The binder, a nanobody, covers a surface of Pneumocystis acylphosphatase made mostly of β-strands, where aromatic and aliphatic side chains lie among charged and polar ones. Structures and outcomes alike are computed, not measured, with each edit's effect inferred from how a model rates the interface.

Target sequence: MTKKRVYFEVFGKVQGVYFRNYIVEKAKSLSIVGWCRNTANGSVEIEAEGTEQDLDVFKKWLQYEGSPLSRVDNIIAKEISVINNEESMVRLKTLK

Starting binder sequence: EVQLVESGGGLVQAGGSLRLSCVASGITLSLNNMAWYRQPPGNERDWVATIWDDDTFYADSVKGRFTVSRDNAKNTLYLQMNSLEPEDTATYYCWDRDNDIWGQGTLVTVSS

Folding the sequences together gives this model.
Amino acid sequence: MTKKRVYFEVFGKVQGVYFRNYIVEKAKSLSIVGWCRNTANGSVEIEAEGTEQDLDVFKKWLQYEGSPLSRVDNIIAKEISVINNEESMVRLKTLK
Amino acid sequence: EVQLVESGGGLVQAGGSLRLSCVASGITLSLNNMAWYRQPPGNERDWVATIWDDDTFYADSVKGRFTVSRDNAKNTLYLQMNSLEPEDTATYYCWDRDNDIWGQGTLVTVSS
């Protein structure tokens, strides 16, 4: 199975609404690994690694569902290099 | 020392165009993840556009009207703004995400 890694940045009402918790659970259900964190600018950024098919499902979930209290206004999605050294999606603290 | 300096703001009539510049010193911008943000008067800073490597991304509110680009020879990031409307009035900031450096901003005012 070919692995792909995508950077996402999600803009809108996405902090203080448990969004990262839902990201971790959704990623687990799709066998997606990587990390997510809040930014100082009010967005959530994610690096997600999995199959192209599972990442497409994940992206659509980010765009159209998210957590119950979230509102997603805009999203960046950019393919980046696979690192293939992670076992799960984890929440990171904001550095800075 | 790393600095980003924005310029090119000013007063423009609705429907007009402006080109903003962000000149970097102390770093090379070539592949950095760079963004434009704007802060309307009395409001929060909003994402406008990102350029990362050769890829560009835009907020829905500016798609088709704004173009982000860079000129590596001049170490400069640009924002071409067309079909401006009063809602585009804001202070525009450039941001180097890789180094977490912000410029001081340039004011754009769009009049009716």

Numbering is sequential along each chain, not by an antibody scheme. In the starting model, the binder's CDR2 lies across the strands: T50 meets target I76, F57 covers target I76 and K78, and W52 rests against target Y7, K78 and I80. Binder D53 and D55 form salt bridges with that same lysine, while R97 in CDR3 pairs with target E45. From the binder's framework, W47 contacts target F11, N74 and I76, D60 makes a backbone hydrogen bond to target N74, and Y37 and W102 meet target N41 in a loop. This design is the first template, the running best on which each trial is built and against which it is compared.

The first trial, D53I in CDR2, is predicted to be very harmful. The template's aspartate forms a salt bridge with target K78, whereas the variant cannot be placed on the target with confidence. Isoleucine is branched and nonpolar, so the likely cost is the loss of a negative charge beside the lysine.

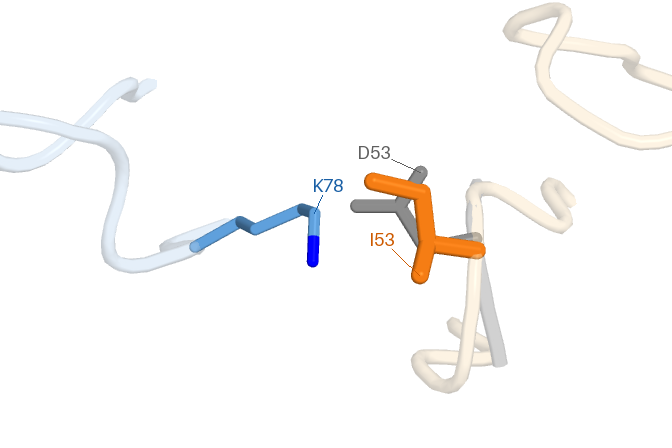
D53I is overlaid on the template's pose beside target K78, with the old side chain in gray, the new one in orange and the target in blue. Each close-up shows one of several predicted models, with close polar atoms joined by dashes; a bond that most other predictions lack is treated as absent in the text.

With R97E in CDR3, predicted affinity falls sharply. The arginine pairs with target E45 but also lies near the positive target R37. Glutamate might suit R37, yet it would face a like charge at E45, and no reliable binding pose emerges. The pairing with E45 appears to matter more than relief of any repulsion from R37.

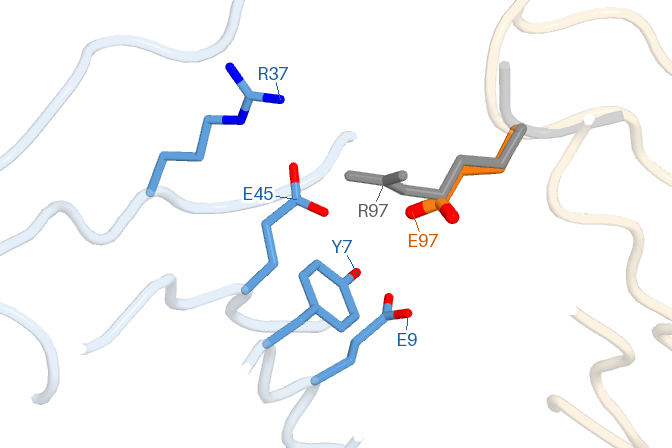
R97E is laid onto the template's pose among target Y7, E9, R37 and E45.

Combining D53N in CDR2 with D100N in CDR3 gives a design that ranks far worse. Each edit turns an acid into an amide of similar size, and the binder's placement becomes uncertain. In the template, D53 has its salt bridge to target K78, while D100 only grazes target K96. The lost charge at position 53 is the more obvious suspect, but the trial does not separate the edits.

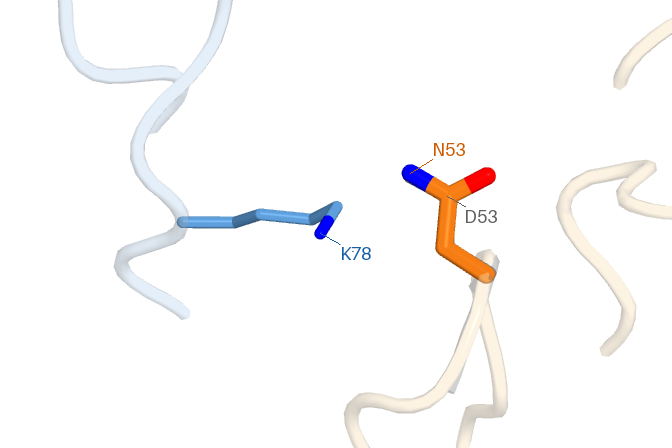
D53N is shown near target K78, using the template's pose.

The pair F57I in CDR2 and D100E in CDR3 is predicted to destabilize the complex greatly. The ring of F57 lies against target I76 and K78, a surface that the smaller, branched isoleucine may cover poorly. D100E keeps its charge and lengthens a side chain at the fringe of the interface, near target K96. The variant has no dependable pose, and neither edit can be blamed alone.

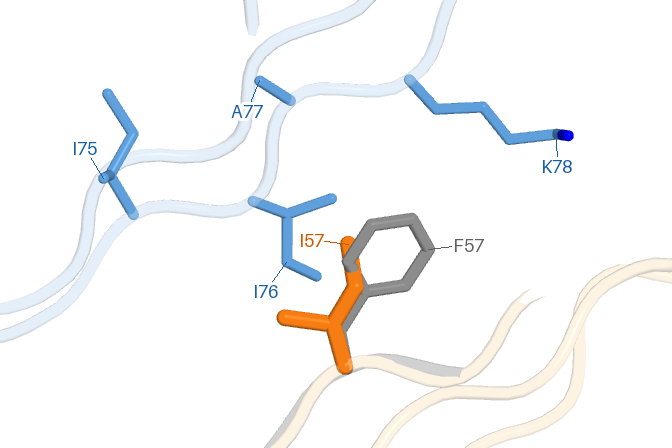
F57I is superimposed on the template's pose with target I75, I76, A77 and K78.

Predicted affinity is much lower with R97I. A neutral side chain here removes both the like charge near target R37 and the partner for target E45, and the model no longer settles on a binding arrangement. Since an acidic and a nonpolar replacement both fare badly, the arginine's long reach and positive charge seem to be what this site favors.

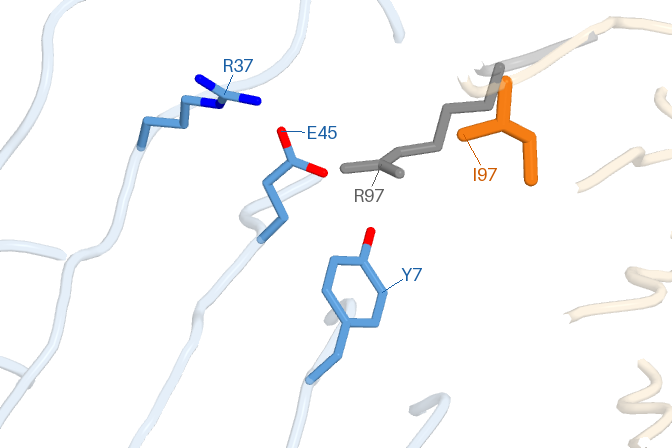
R97I appears in the template's pose alongside target Y7, R37 and E45.

F57Y, made on its own, ranks far worse than the template. Tyrosine keeps the ring that covers target I76 and K78 and adds only a hydroxyl, yet the variant's position on the target is unresolved. The site may have little room for that group, or may shield it from water without offering a hydrogen bond in return.

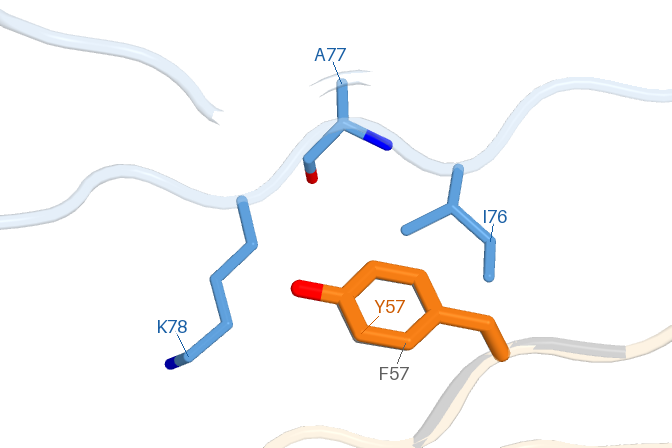
F57Y is overlaid on the template's pose next to target I76, A77 and K78.

The CDR2 edit W52D brings a steep fall in predicted affinity. Tryptophan spans target Y7, K78 and I80, giving a broad face to an aromatic ring and to aliphatic carbons. Aspartate could in principle attract the lysine, but it yields no trustworthy pose. An extra charge is probably a poor substitute for so much nonpolar contact.

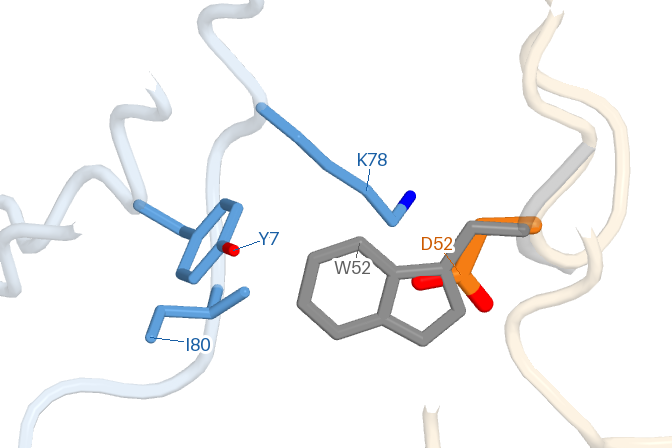
W52D is placed in the template's pose with target Y7, K78 and I80.

In CDR3, W95Q is predicted to be highly harmful. The tryptophan makes only glancing contact with target N41, so direct contacts do not explain why the glutamine variant lacks a well-defined pose. One possibility is that the large ring supports the shape of CDR3 and the nearby framework side chains that face the target.

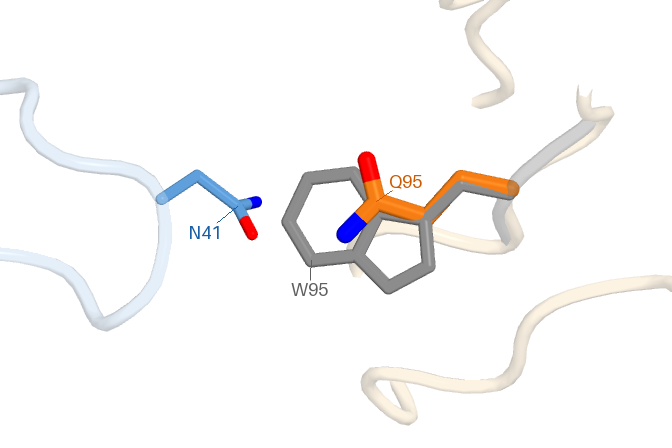
W95Q is laid onto the template's pose near target N41.

N99R, also in CDR3, ranks better. Neither the asparagine nor the arginine keeps a consistent contact with the target, so the contacts leave the gain unexplained. The new positive charge sits between binder D98 and D100 and might alter the loop's conformation or charge balance. N99R is carried forward into the template.

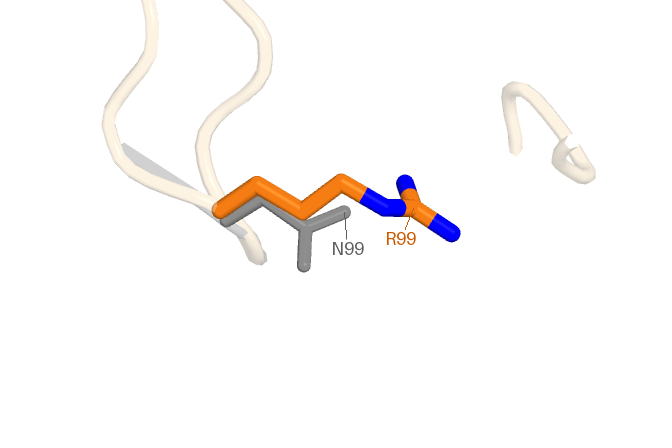
N99R is shown with no target residue close enough to be drawn.

Together, the CDR2 edits F57M and A59S are predicted to destabilize the complex severely. Methionine puts a flexible chain where a flat ring lay on target I76 and K78, and serine adds a hydroxyl where alanine just brushes target N74. The variant cannot be positioned reliably. A preference for phenylalanine would fit the earlier trials at position 57, although A59S may also contribute.

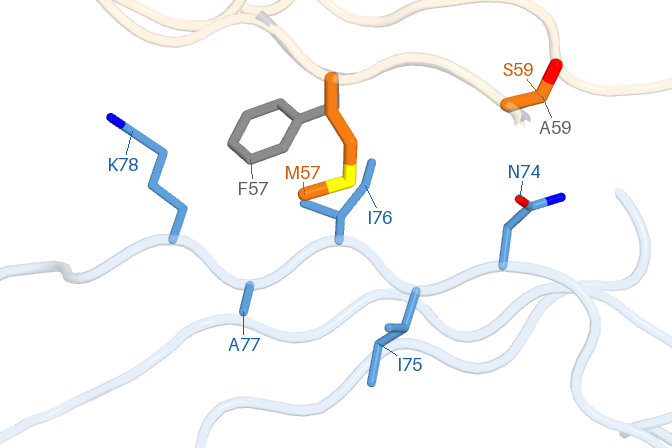
F57M and A59S are overlaid on the template's pose along target N74, I75, I76, A77 and K78.

For D55R in CDR2, predicted affinity is far lower. The aspartate forms a salt bridge with target K78, and arginine would put a bulky positive group beside that lysine. No convincing pose is found, consistent with attraction giving way to repulsion.

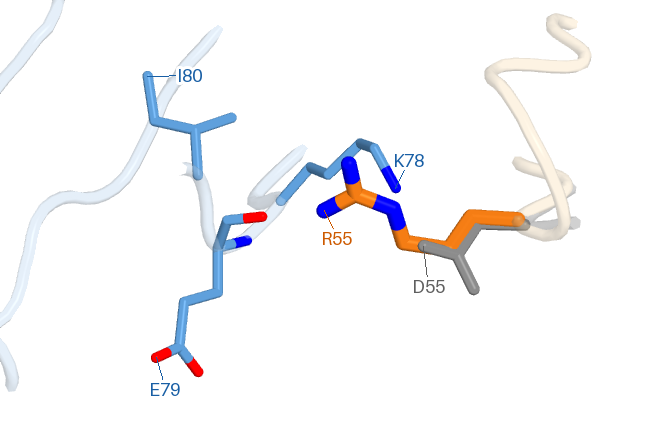
D55R is superimposed on the template's pose beside target K78, E79 and I80.

Predicted affinity rises with D100Q. In the current template this CDR3 aspartate has no persistent target contact, and the glutamine has none either. Elsewhere, binder R97 is again close to target R37, as it was at the start, but a like-charge approach hardly explains a gain. The benefit of removing the acid may be indirect. The template now carries N99R and D100Q.

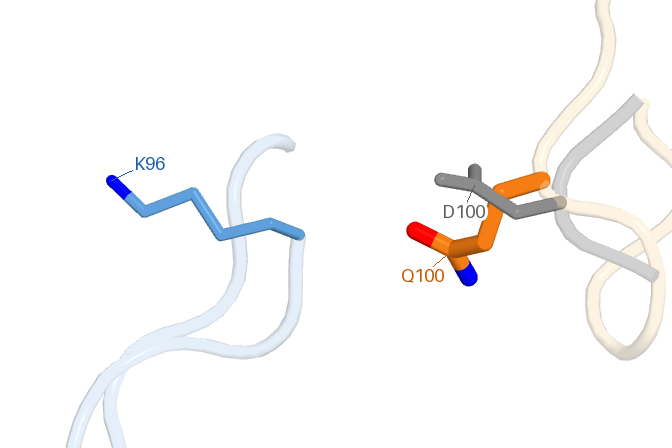
D100Q is shown with target K96.

The next trial pairs F57Y with A59L and ranks worse. The template's F57 lies against target I76, A77 and K78, whereas the tyrosine retains only I76. Leucine, like alanine, scarcely reaches target N74. Binder D60 loses its backbone hydrogen bond to N74, while binder Y37 gains a hydrogen bond and close contact with target N41. This suggests a shift that gives up more along the strand than it recovers at the loop, though the share of each edit is unknown. Neither is kept.

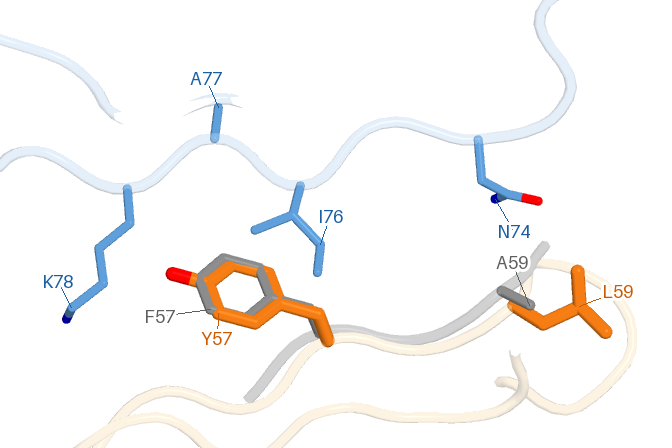
F57Y and A59L are shown against target N74, I76, A77 and K78.

L29F in CDR1 is predicted to be harmless, ranking about level with the template. Neither leucine nor phenylalanine engages the target in a sustained way, which plausibly explains why a larger nonpolar side chain makes little difference. The template keeps L29.

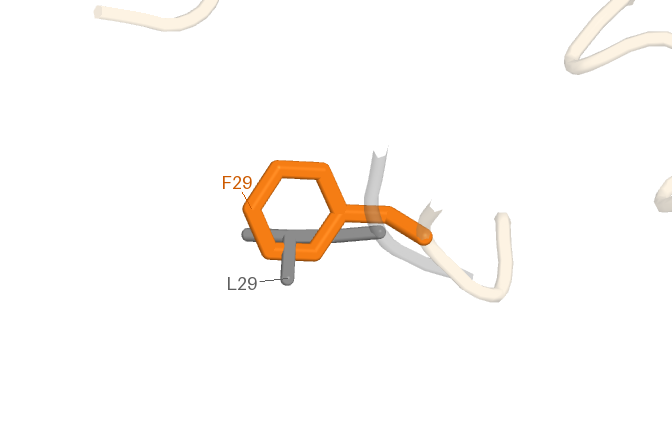
L29F appears alone, with no target residue near enough to draw.

The CDR2 edit D53K lowers predicted affinity greatly. In this template D53 makes only marginal contact with target K78, yet the lysine variant has no secure placement. Every variant that removes this acid has fared badly, suggesting that negative charge near K78 is useful even without a close salt bridge, or that the aspartate helps shape CDR2.

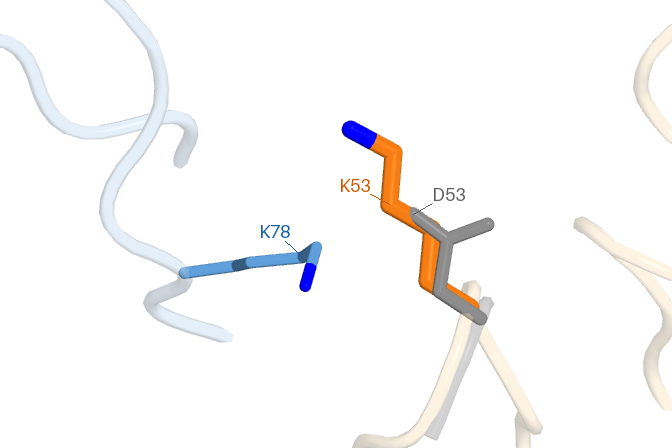
D53K is laid onto the template's pose next to target K78.

N33H in CDR1 and D98E in CDR3 are jointly predicted to stabilize the complex. Where N33 has no lasting target contact, the histidine rests against target Y7, a reasonable partner for its flat ring. Position 98 has no regular contact with either acid, and binder W95 now sits against target N41. The added packing offers a plausible reason for the gain, but neither edit is tested alone. Both are carried forward.

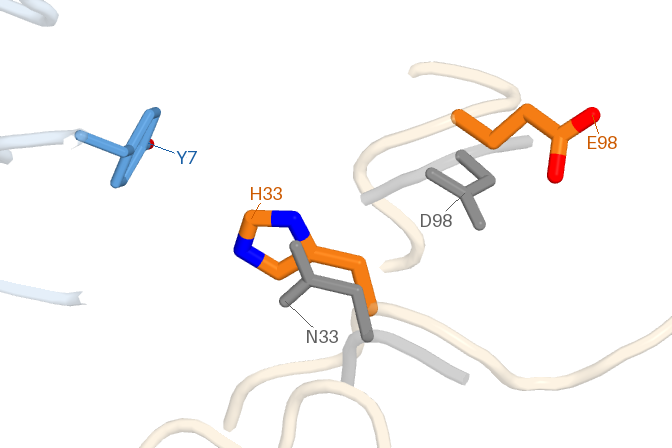
N33H and D98E are shown with target Y7.

The best design overall carries N33H, D98E, N99R and D100Q. It ranks far better than the starting design, and its interface is predicted with confidence.

Final binder sequence: EVQLVESGGGLVQAGGSLRLSCVASGITLSLNHMAWYRQPPGNERDWVATIWDDDTFYADSVKGRFTVSRDNAKNTLYLQMNSLEPEDTATYYCWDRERQIWGQGTLVTVSS

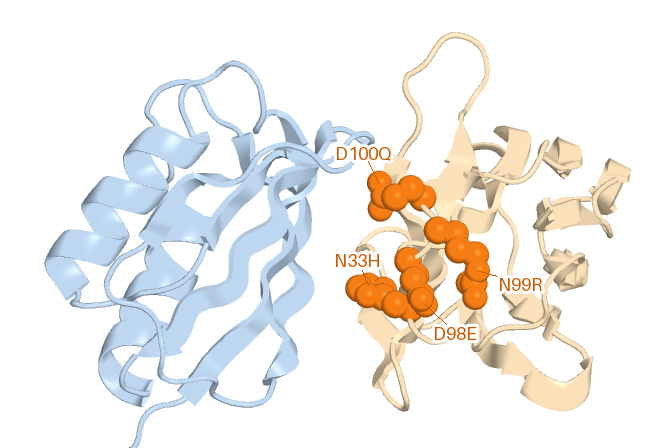
The whole final complex is shown with the target in pale blue, the binder in pale orange and the side chains that differ from the start as orange spheres.

The predictions favor a binder that lays aromatic side chains across this target's strands: W52 over target Y7, K78 and I80, and phenylalanine at position 57 over target I76 and K78. They also favor matched charges, with binder D53 and D55 near target K78 and binder R97 facing target E45, as well as tryptophan at position 95 beside target N41. Binder Y37, W47, T50, D60 and W102 complete the modelled interface, although no trial tests them.

The predicted gains come from around this core: arginine at binder position 99 and glutamine at 100, both without stable target contacts, and histidine at 33 against target Y7, accompanied by glutamate at 98. The changes to avoid, by these predictions, are removing or reversing the matched charges, trading W52 or W95 for a smaller polar residue, and replacing F57, even with a side chain as similar as tyrosine.